# Antibody Fv changes against a Sulfobacillus DUF86 domain-containing protein

Target, a DUF86 domain-containing protein from Sulfobacillus (residues unprefixed): MMARPRAYLEQILQSLDRIASYAADGSRAFFESPLLQDGIVHNLELIGASVKELPADLLAGYPDIPWSSIARMRDRLAHHYLGLDLELVWEVVGHDLPPLKDAVVAMLRTMGQVPE

Starting Fv (heavy chain H:, light chain L:, each numbered sequentially): VH: EVKLHQSGAELVNPGASVKISCKAPGYTFTSYYMEWVKQRPGHGLEWIGEIYPGDGDTNYNEKFKDKATFTADTSSNTAYMQLSSLTSDDSAVYYCAKDDFDYWGQGTTVTVSS VL: DIELTQSPSSMYASLGERVTITCKASQDISYYLNWFQQKPGKSPKTLIYHASHLEDGVPSRFSGSGSGQDYSLIISSLEFEDMGIYYCLQEKTLPPTFGGGTKLELK

The predicted pose of the binder on its target:
């Protein structure tokens, strides 16, 4: 039953697009705006939750993506009870998310959702 | 205060089993992986595996999948690792750690008699 | 599995000296590298996470750097309390793997 993985992939793509929108004005805006921070962190948590639900066979086709680290995103972002590591959040947005988006789009295309 | 407290040292015979506990108060036990790590002199640190107490999901290092079994008791915030069919190679200090290794238990020394 | 090679395996250094410990991965680990300190009879303690982020309560003389396959832990001015064994750990890919350790001793 492949309908469940497709739904999770679509949720991931939607969250990625929201993060890109929230990050559009750069790092200074992000560090100065609790609203942008909360919006980005919330969507990163949603991505992690959705990745955790994806089948291992699907993930195995994209070994360069750090799936384990993405799946436990909530832990990594709330590095602790002392608050969020906002520098880590910004690094993840810039470094890890573009390749993840490429992988998700490719997965959806394979499932016939995004024509070439 | 996050404070991982492990059960005491074990002296056991070859072929026996041992069960190590890791009590984990001070955070939401069901929301984070618990990691298990082995340390022997001359062999450094080795990841054994992990359990997510919220749903019981486990990941084992292939090297240890026939050696270690993880469980968790969410009513007591306690994780467990059982080591089976013990040999002298299993003599080591064993640690539990919170999922990104930010908090470690004090270690449990297991000695398998020769 | 991703192999981490630490250098040196042991060293002596003097108080106030700048110390550099390296960790080389067998493939790209994309900043998913942590550094730990372990003192005799104690459990490991996190110093650095995600290659360069200082753990709360760790003195600012510790820093981390690197990218790709090559990472370094730097102690800008060695202090008496910094003796111990230092380990790197990668968390990009299961299984997480540790370096062999670097024993740091005072002259």
């Amino acid at each position: 039953m492949m309908a469940r993985p497709r739904a999770y992939l679509e949720q991931i793509l939607q969250s990625l697009d929201r993060i890109a929108s929230y990050a559009a004005d750069g790092s200074r805006a992000f560090f100065e705006s609790p609203l942008l921070q909360d919006g980005i962190v919330h969507n990163l948590e949603l991505i992690g939750a959705s990745v955790k639900e994806l089948p291992a066979d699907l993930l195995a086709g994209y070994p360069d993506i750090p799936w384990s680290s993405i799946a436990r995103m909530r832990d990594r972002l709330a590095h602790h009870y002392l608050g969020l590591d906002l520098e880590l959040v910004w690094e993840v947005v810039g470094h890890d998310l573009p390749p993840l988006k490429d992988a998700v789009v490719a997965m959806l295309r394979t499932m016939g959702q995004v024509p070439e | 205060e996050v404070k991982l407290h492990q059960s005491g040292a074990e002296l056991v015979n070859p072929g026996a089993s041992v069960k190590i506990s890791c009590k984990a108060p001070g955070y939401t036990f069901t929301s984070y992986y618990m990691e298990w790590v082995k340390q022997r002199p001359g062999h450094g640190l080795e990841w054994i595996g992990e359990i997510y107490p919220g749903d019981g999901d486990t990941n084992y290092n292939e090297k240890f999948k026939d050696k270690a079994t993880f469980t968790a008791d969410t009513s007591s915030n306690t994780a467990y690792m059982q080591l089976s069919s013990l040999t002298s190679d299993d003599s080591a200090v064993y640690y539990c750690a919170k999922d990104d290794f930010d908090y470690w238990g004090q270690g449990t020394t297991v000695t398998v008699s020769s | 599995d991703i192999e981490l090679t630490q250098s040196p395996s042991s060293m002596y250094a003097s108080l106030g000296e700048r110390v550099t410990i390296t960790c080389k991965a067998s493939q790209d680990i994309s900043y998913y590298l942590n550094w730990f300190q372990q003192k005799p009879g104690k459990s490991p303690k996190t110093l650095i996470y995600h290659a360069s982020h200082l753990e709360d309560g760790v003195p600012s003389r510790f820093s981390g750097s690197g990218s790709g396959q090559d990472y370094s832990l730097i102690i800008s001015s060695l202090e008496f309390e910094d003796m111990g064994i230092y380990y790197c750990l990668q968390e990009k890919t299961l299984p997480p793997t540790f370096g062999g350790g670097t024993k740091l001793e005072l002259k």

All structures and outcomes here are a model's predictions, plausible but never tested experimentally.

## H:N59Y and H:Y103S

With H:N59Y and H:Y103S, predicted binding was weaker than for the starting design, the initial reference. H:N59 in CDR-H2 had only grazed R72, and H:Y103 in CDR-H3 had no consistent target contact. The candidate could not be placed reliably, and these contacts do not explain the loss.

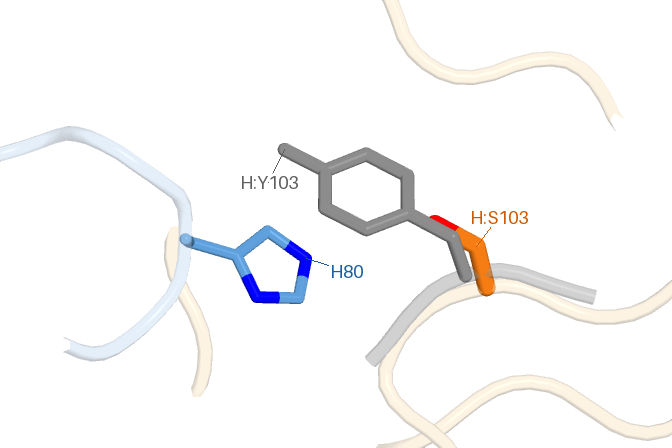
H:Y103S near H80, with the old side chain gray, the new one orange and target residues blue. Dashes in these pictures mark polar contacts in a single prediction; the description keeps to bonds found in a majority of the models.

## H:Y32R, H:Y33I and H:E50R

H:Y32R, H:Y33I and H:E50R were predicted to destabilize the complex greatly. The CDR-H1 tyrosines had rested against D75 and R72, respectively, while H:E50 in CDR-H2 formed a salt bridge with R72. No dependable pose emerged. Putting arginine opposite R72 may have contributed repulsion.

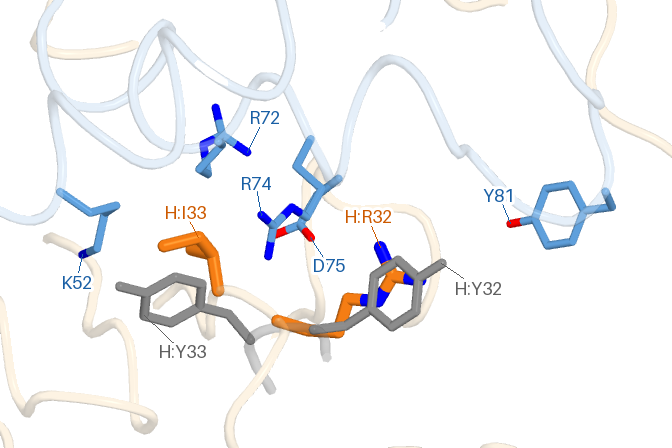
H:Y32R and H:Y33I with K52, R72, R74, D75 and Y81.

## H:D100P, L:Y32F and L:Y49T

Together, H:D100P, L:Y32F and L:Y49T were predicted to be harmful. The original residues had hydrogen-bonded to H79, D96 and D85, respectively. Proline and phenylalanine lack those polar groups and threonine has less reach, though the uncertain pose left the cause open.

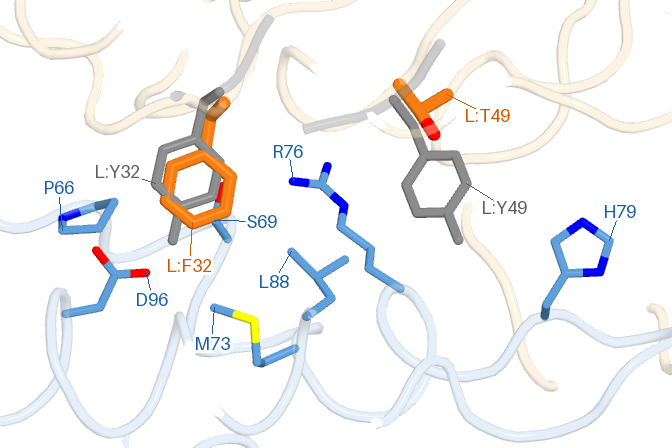
L:Y32F and L:Y49T amid P66, S69, R76, H79, L88 and D96.

## H:Y32N and L:L94V

Predicted binding was weaker with H:Y32N and L:L94V. H:Y32 had lain against D75, and L:L94 in CDR-L3 against S68. The smaller replacements may have covered less surface, but their placement was unreliable.

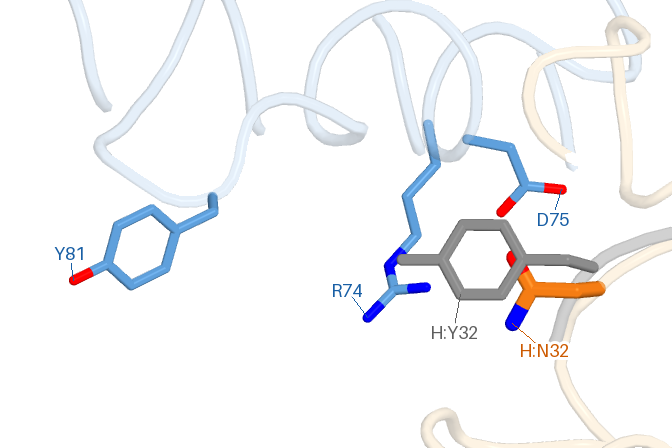
H:Y32N beside R74, D75 and Y81.

## L:Y49D and L:E91P

L:Y49D with L:E91P was predicted to weaken binding sharply, leaving no trustworthy pose. Framework residue L:Y49 had touched H79 and bonded to D85, which an aspartate might repel. L:E91 in CDR-L3 had a salt bridge to R76 and a backbone hydrogen bond to S69; proline removes the charge and constrains the backbone.

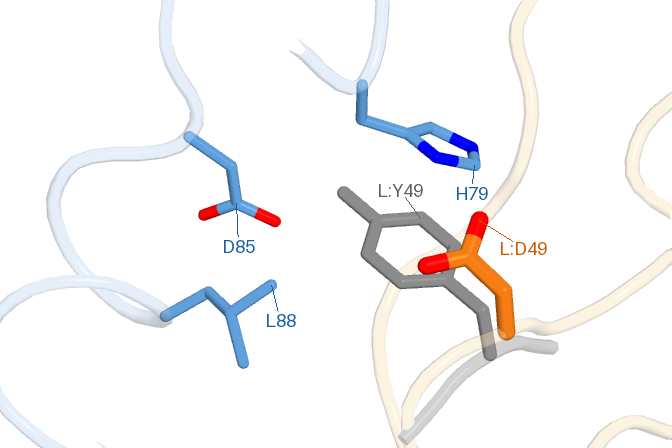
L:Y49D near H79, D85 and L88, with the candidate overlaid on the earlier design's pose.

## L:Y32F and L:E55W

The combination of L:Y32F and L:E55W was predicted to be very harmful. L:Y32 in CDR-L1 had nestled among P66, S69, R76 and D96, hydrogen-bonding to the last, while L:E55 in CDR-L2 bonded to H79. Losing either polar group could matter, but the pose was too uncertain to tell.

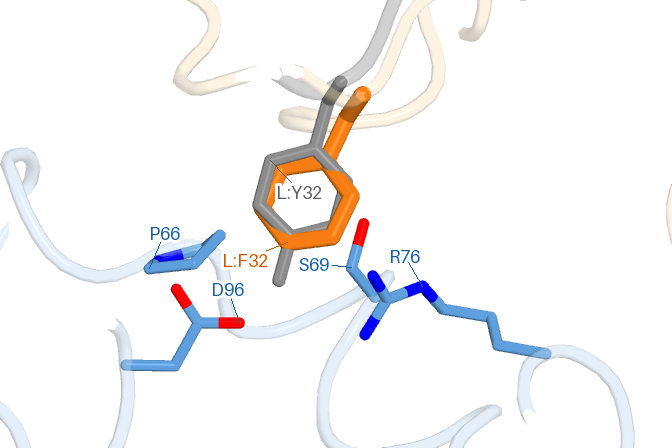
L:Y32F among P66, S69, R76 and D96.

## H:S31E, L:Y32D and L:Y49Q

H:S31E, L:Y32D and L:Y49Q made predicted binding much weaker, with no reliable placement. H:S31 had brushed D75 and L:Y32 had bonded to D96, so both new acids may have faced like charges. The L:Y49 ring against H79 was also removed.

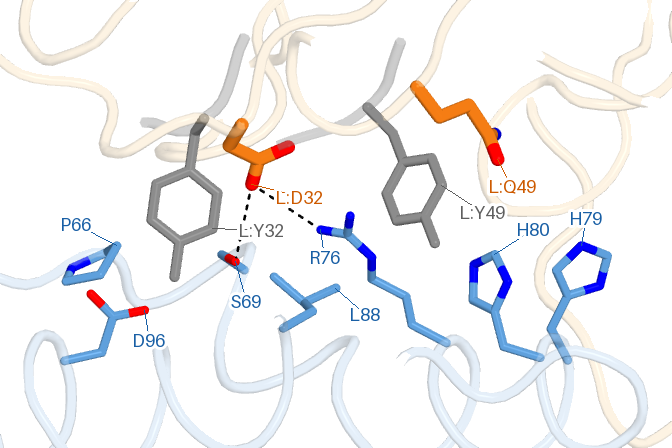
L:Y32D and L:Y49Q with P66, S69, R76, H79, H80, L88 and D96.

## H:D100P, H:D102Q and L:Y49Q

H:D100P, H:D102Q and L:Y49Q were predicted to be harmless but no improvement, so the reference stayed. In CDR-H3, H:P100 gave up the H79 hydrogen bond and leaned on R76, while H:Q102 still only skimmed H79. L:Q49 made no lasting contact. Meanwhile H:D99 left the like-charged D75 for salt bridges with R72 and R76, perhaps offsetting the losses.

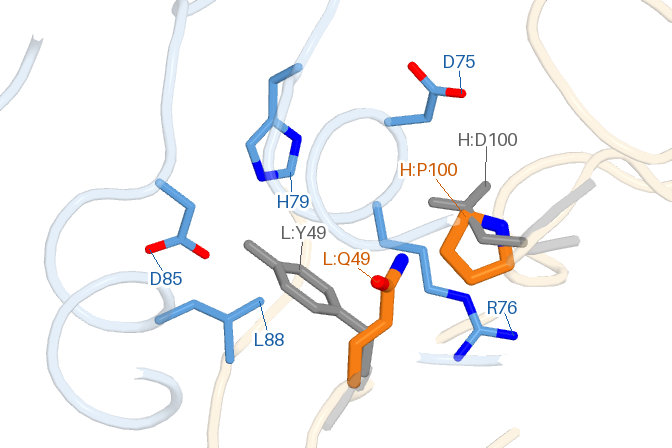
L:Y49Q and H:D100P around D75, R76, H79, D85 and L88.

## L:E91Y and L:L94E

L:E91Y and L:L94E were predicted to destabilize the complex. Tyrosine cannot keep the R76 salt bridge, and glutamate put a charge where leucine had met S68. Bulk or charge might be responsible; the model gave no firm pose.

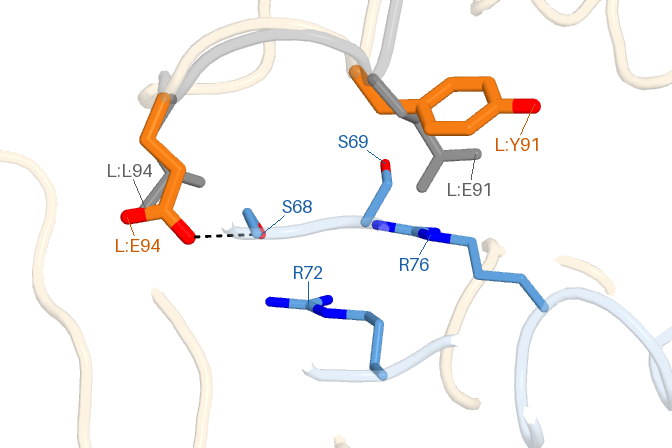
L:E91Y and L:L94E near S68, S69, R72 and R76.

## L:K92F

L:K92F was predicted to strengthen binding and became the reference. Both residues at this CDR-L3 position lay against D64 and P66. The lysine had formed no salt bridge with D64, so its charge probably added little, whereas an aromatic face suits a proline ring.

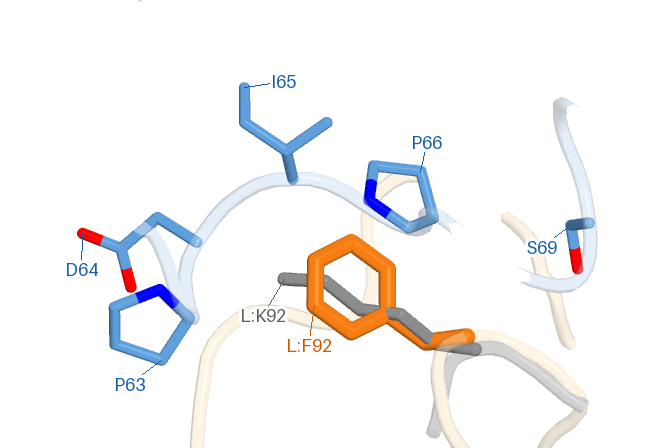
L:K92F beside P63, D64, I65, P66 and S69.

## L:H53N

Predicted binding became far weaker with L:H53N. This CDR-L2 histidine had contacted E87, L88 and the target's E91, hydrogen-bonding to the latter. Asparagine merely grazed D85, suggesting that the ring's size and reach mattered along with polarity.

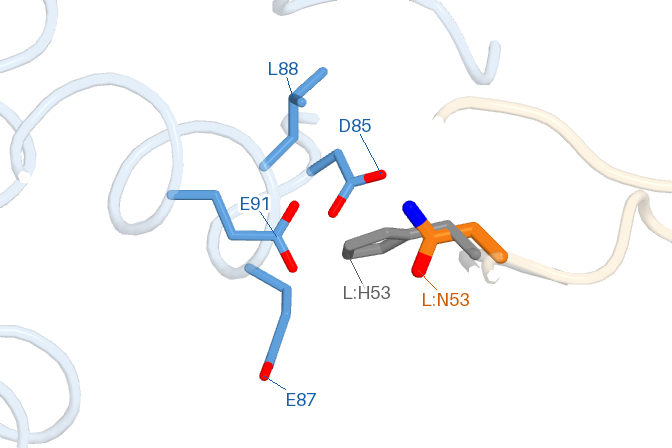
L:H53N near target residues D85, E87, L88 and E91.

## H:D102F and L:E91D

H:D102F with L:E91D was predicted to be helpful, and both joined the reference. H:F102 kept the contact with H79, plausibly a good partner for an aromatic ring. The shorter L:D91 retained the S69 backbone bond and R76 salt bridge. Elsewhere, H:Y32 reached R74, H:Y33 gained K52 and a backbone hydrogen bond with D75, and H:D100 lost its H79 bond. Neither change can be credited alone.

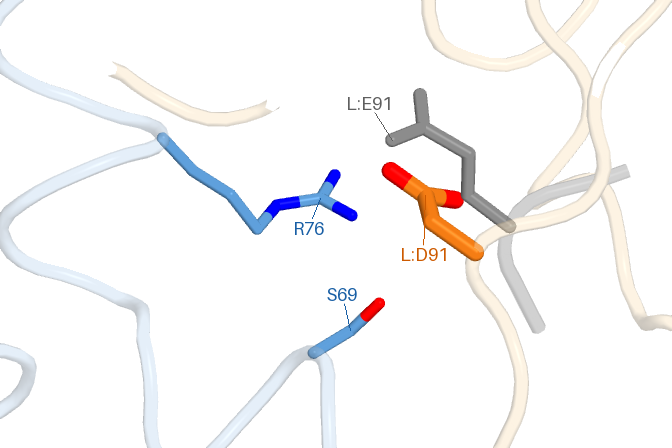
L:E91D with S69 and R76.

## H:P53L, L:T93R and L:P96M

H:P53L, L:T93R and L:P96M were predicted to stabilize the complex, and all were carried forward. In CDR-L3, L:R93 traded threonine's backbone bond with S68 for contact with P63 and a hydrogen bond to its backbone. L:M96 reached R72, which proline had not. Longer side chains may thus have extended the interface, although H:Y32 lost R74, D75 and A78. Neither residue at H:53, in CDR-H2, made steady contact.

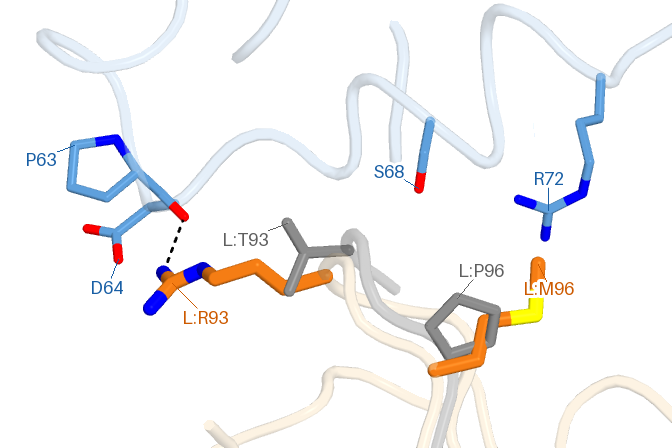
L:T93R and L:P96M with P63, D64, S68 and R72.

## L:D91S

L:D91S left predicted binding about the same and was not kept. The aspartate had by now paired with R72. Serine lost that salt bridge but kept the backbone bond and added another hydrogen bond to S69, while H:Y32 regained its contacts. Charge here therefore seemed replaceable.

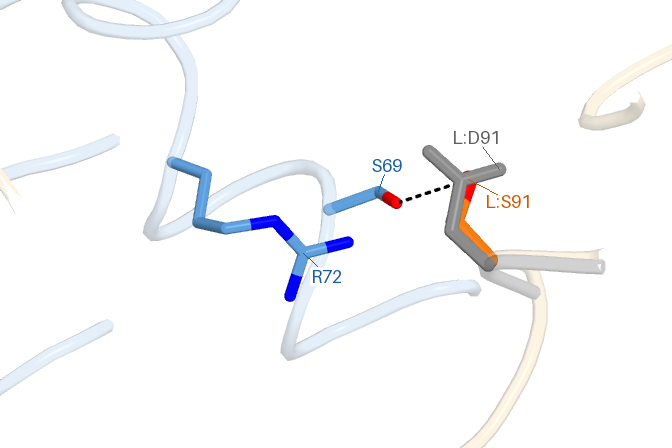
L:D91S beside S69 and R72.

## H:Y33R and L:Y31W

H:Y33R and L:Y31W were predicted to weaken binding greatly. H:Y33 had spanned K52, R72 and D75. Arginine formed a salt bridge with D75 but lost K52 and the backbone bond, and sat near the positive R72; H:Y52 also lost K52. L:W31 in CDR-L1 touched H95 as tyrosine had, making H:Y33R the likelier, though unproven, cause.

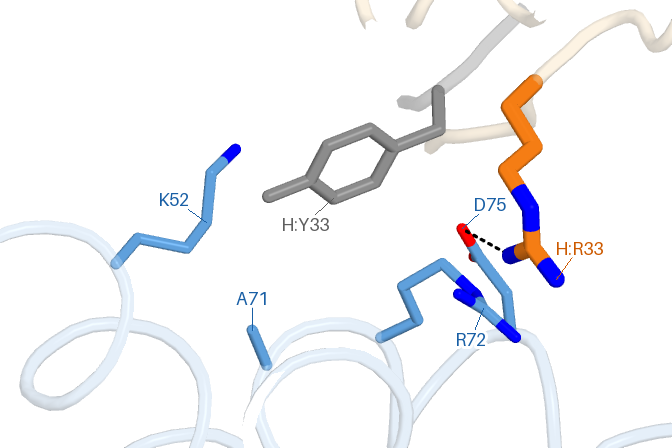
H:Y33R among K52, A71, R72 and D75.

## What the predictions favor

The best design carried H:P53L, H:D102F, L:E91D, L:K92F, L:T93R and L:P96M. Its interface was confidently modelled, and its predicted binding was far stronger than at the start.

Final sequence: VH: EVKLHQSGAELVNPGASVKISCKAPGYTFTSYYMEWVKQRPGHGLEWIGEIYLGDGDTNYNEKFKDKATFTADTSSNTAYMQLSSLTSDDSAVYYCAKDDFFYWGQGTTVTVSS VL: DIELTQSPSSMYASLGERVTITCKASQDISYYLNWFQQKPGKSPKTLIYHASHLEDGVPSRFSGSGSGQDYSLIISSLEFEDMGIYYCLQDFRLPMTFGGGTKLELK

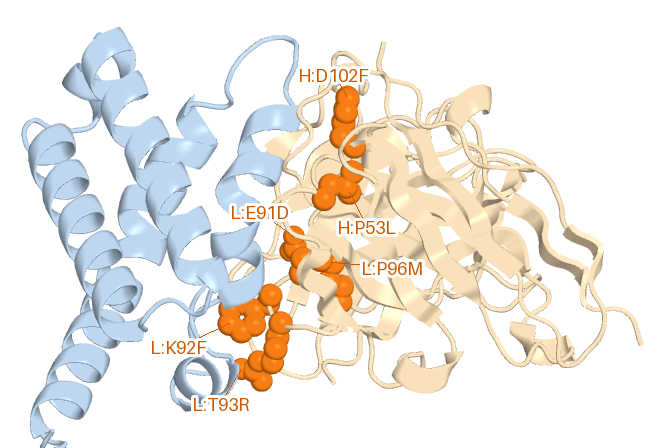
The final complex, with the target pale blue, the binder pale orange and changed side chains as orange spheres.

The clearest evidence, from single changes, favors an aromatic at L:92 against P66 and histidine at L:53, bonding to the target's D85 and E91. L:91 appears to suit a small acidic or polar residue near S69.

Combined changes more tentatively favor tyrosine at L:32 for D96, tyrosine at H:33 across K52, R72 and D75, phenylalanine at H:102 against H79 and Y81, and long side chains at L:93 and L:96 reaching P63 and R72. In the final model, acids met the target's positive charges: H:D55 and H:D57 at K52, and H:D100 and L:D91 at R72.

The predictions argue against shrinking L:H53 and, less certainly, against arginine facing R72, new acids facing D85 or D96, and proline or tyrosine at L:91.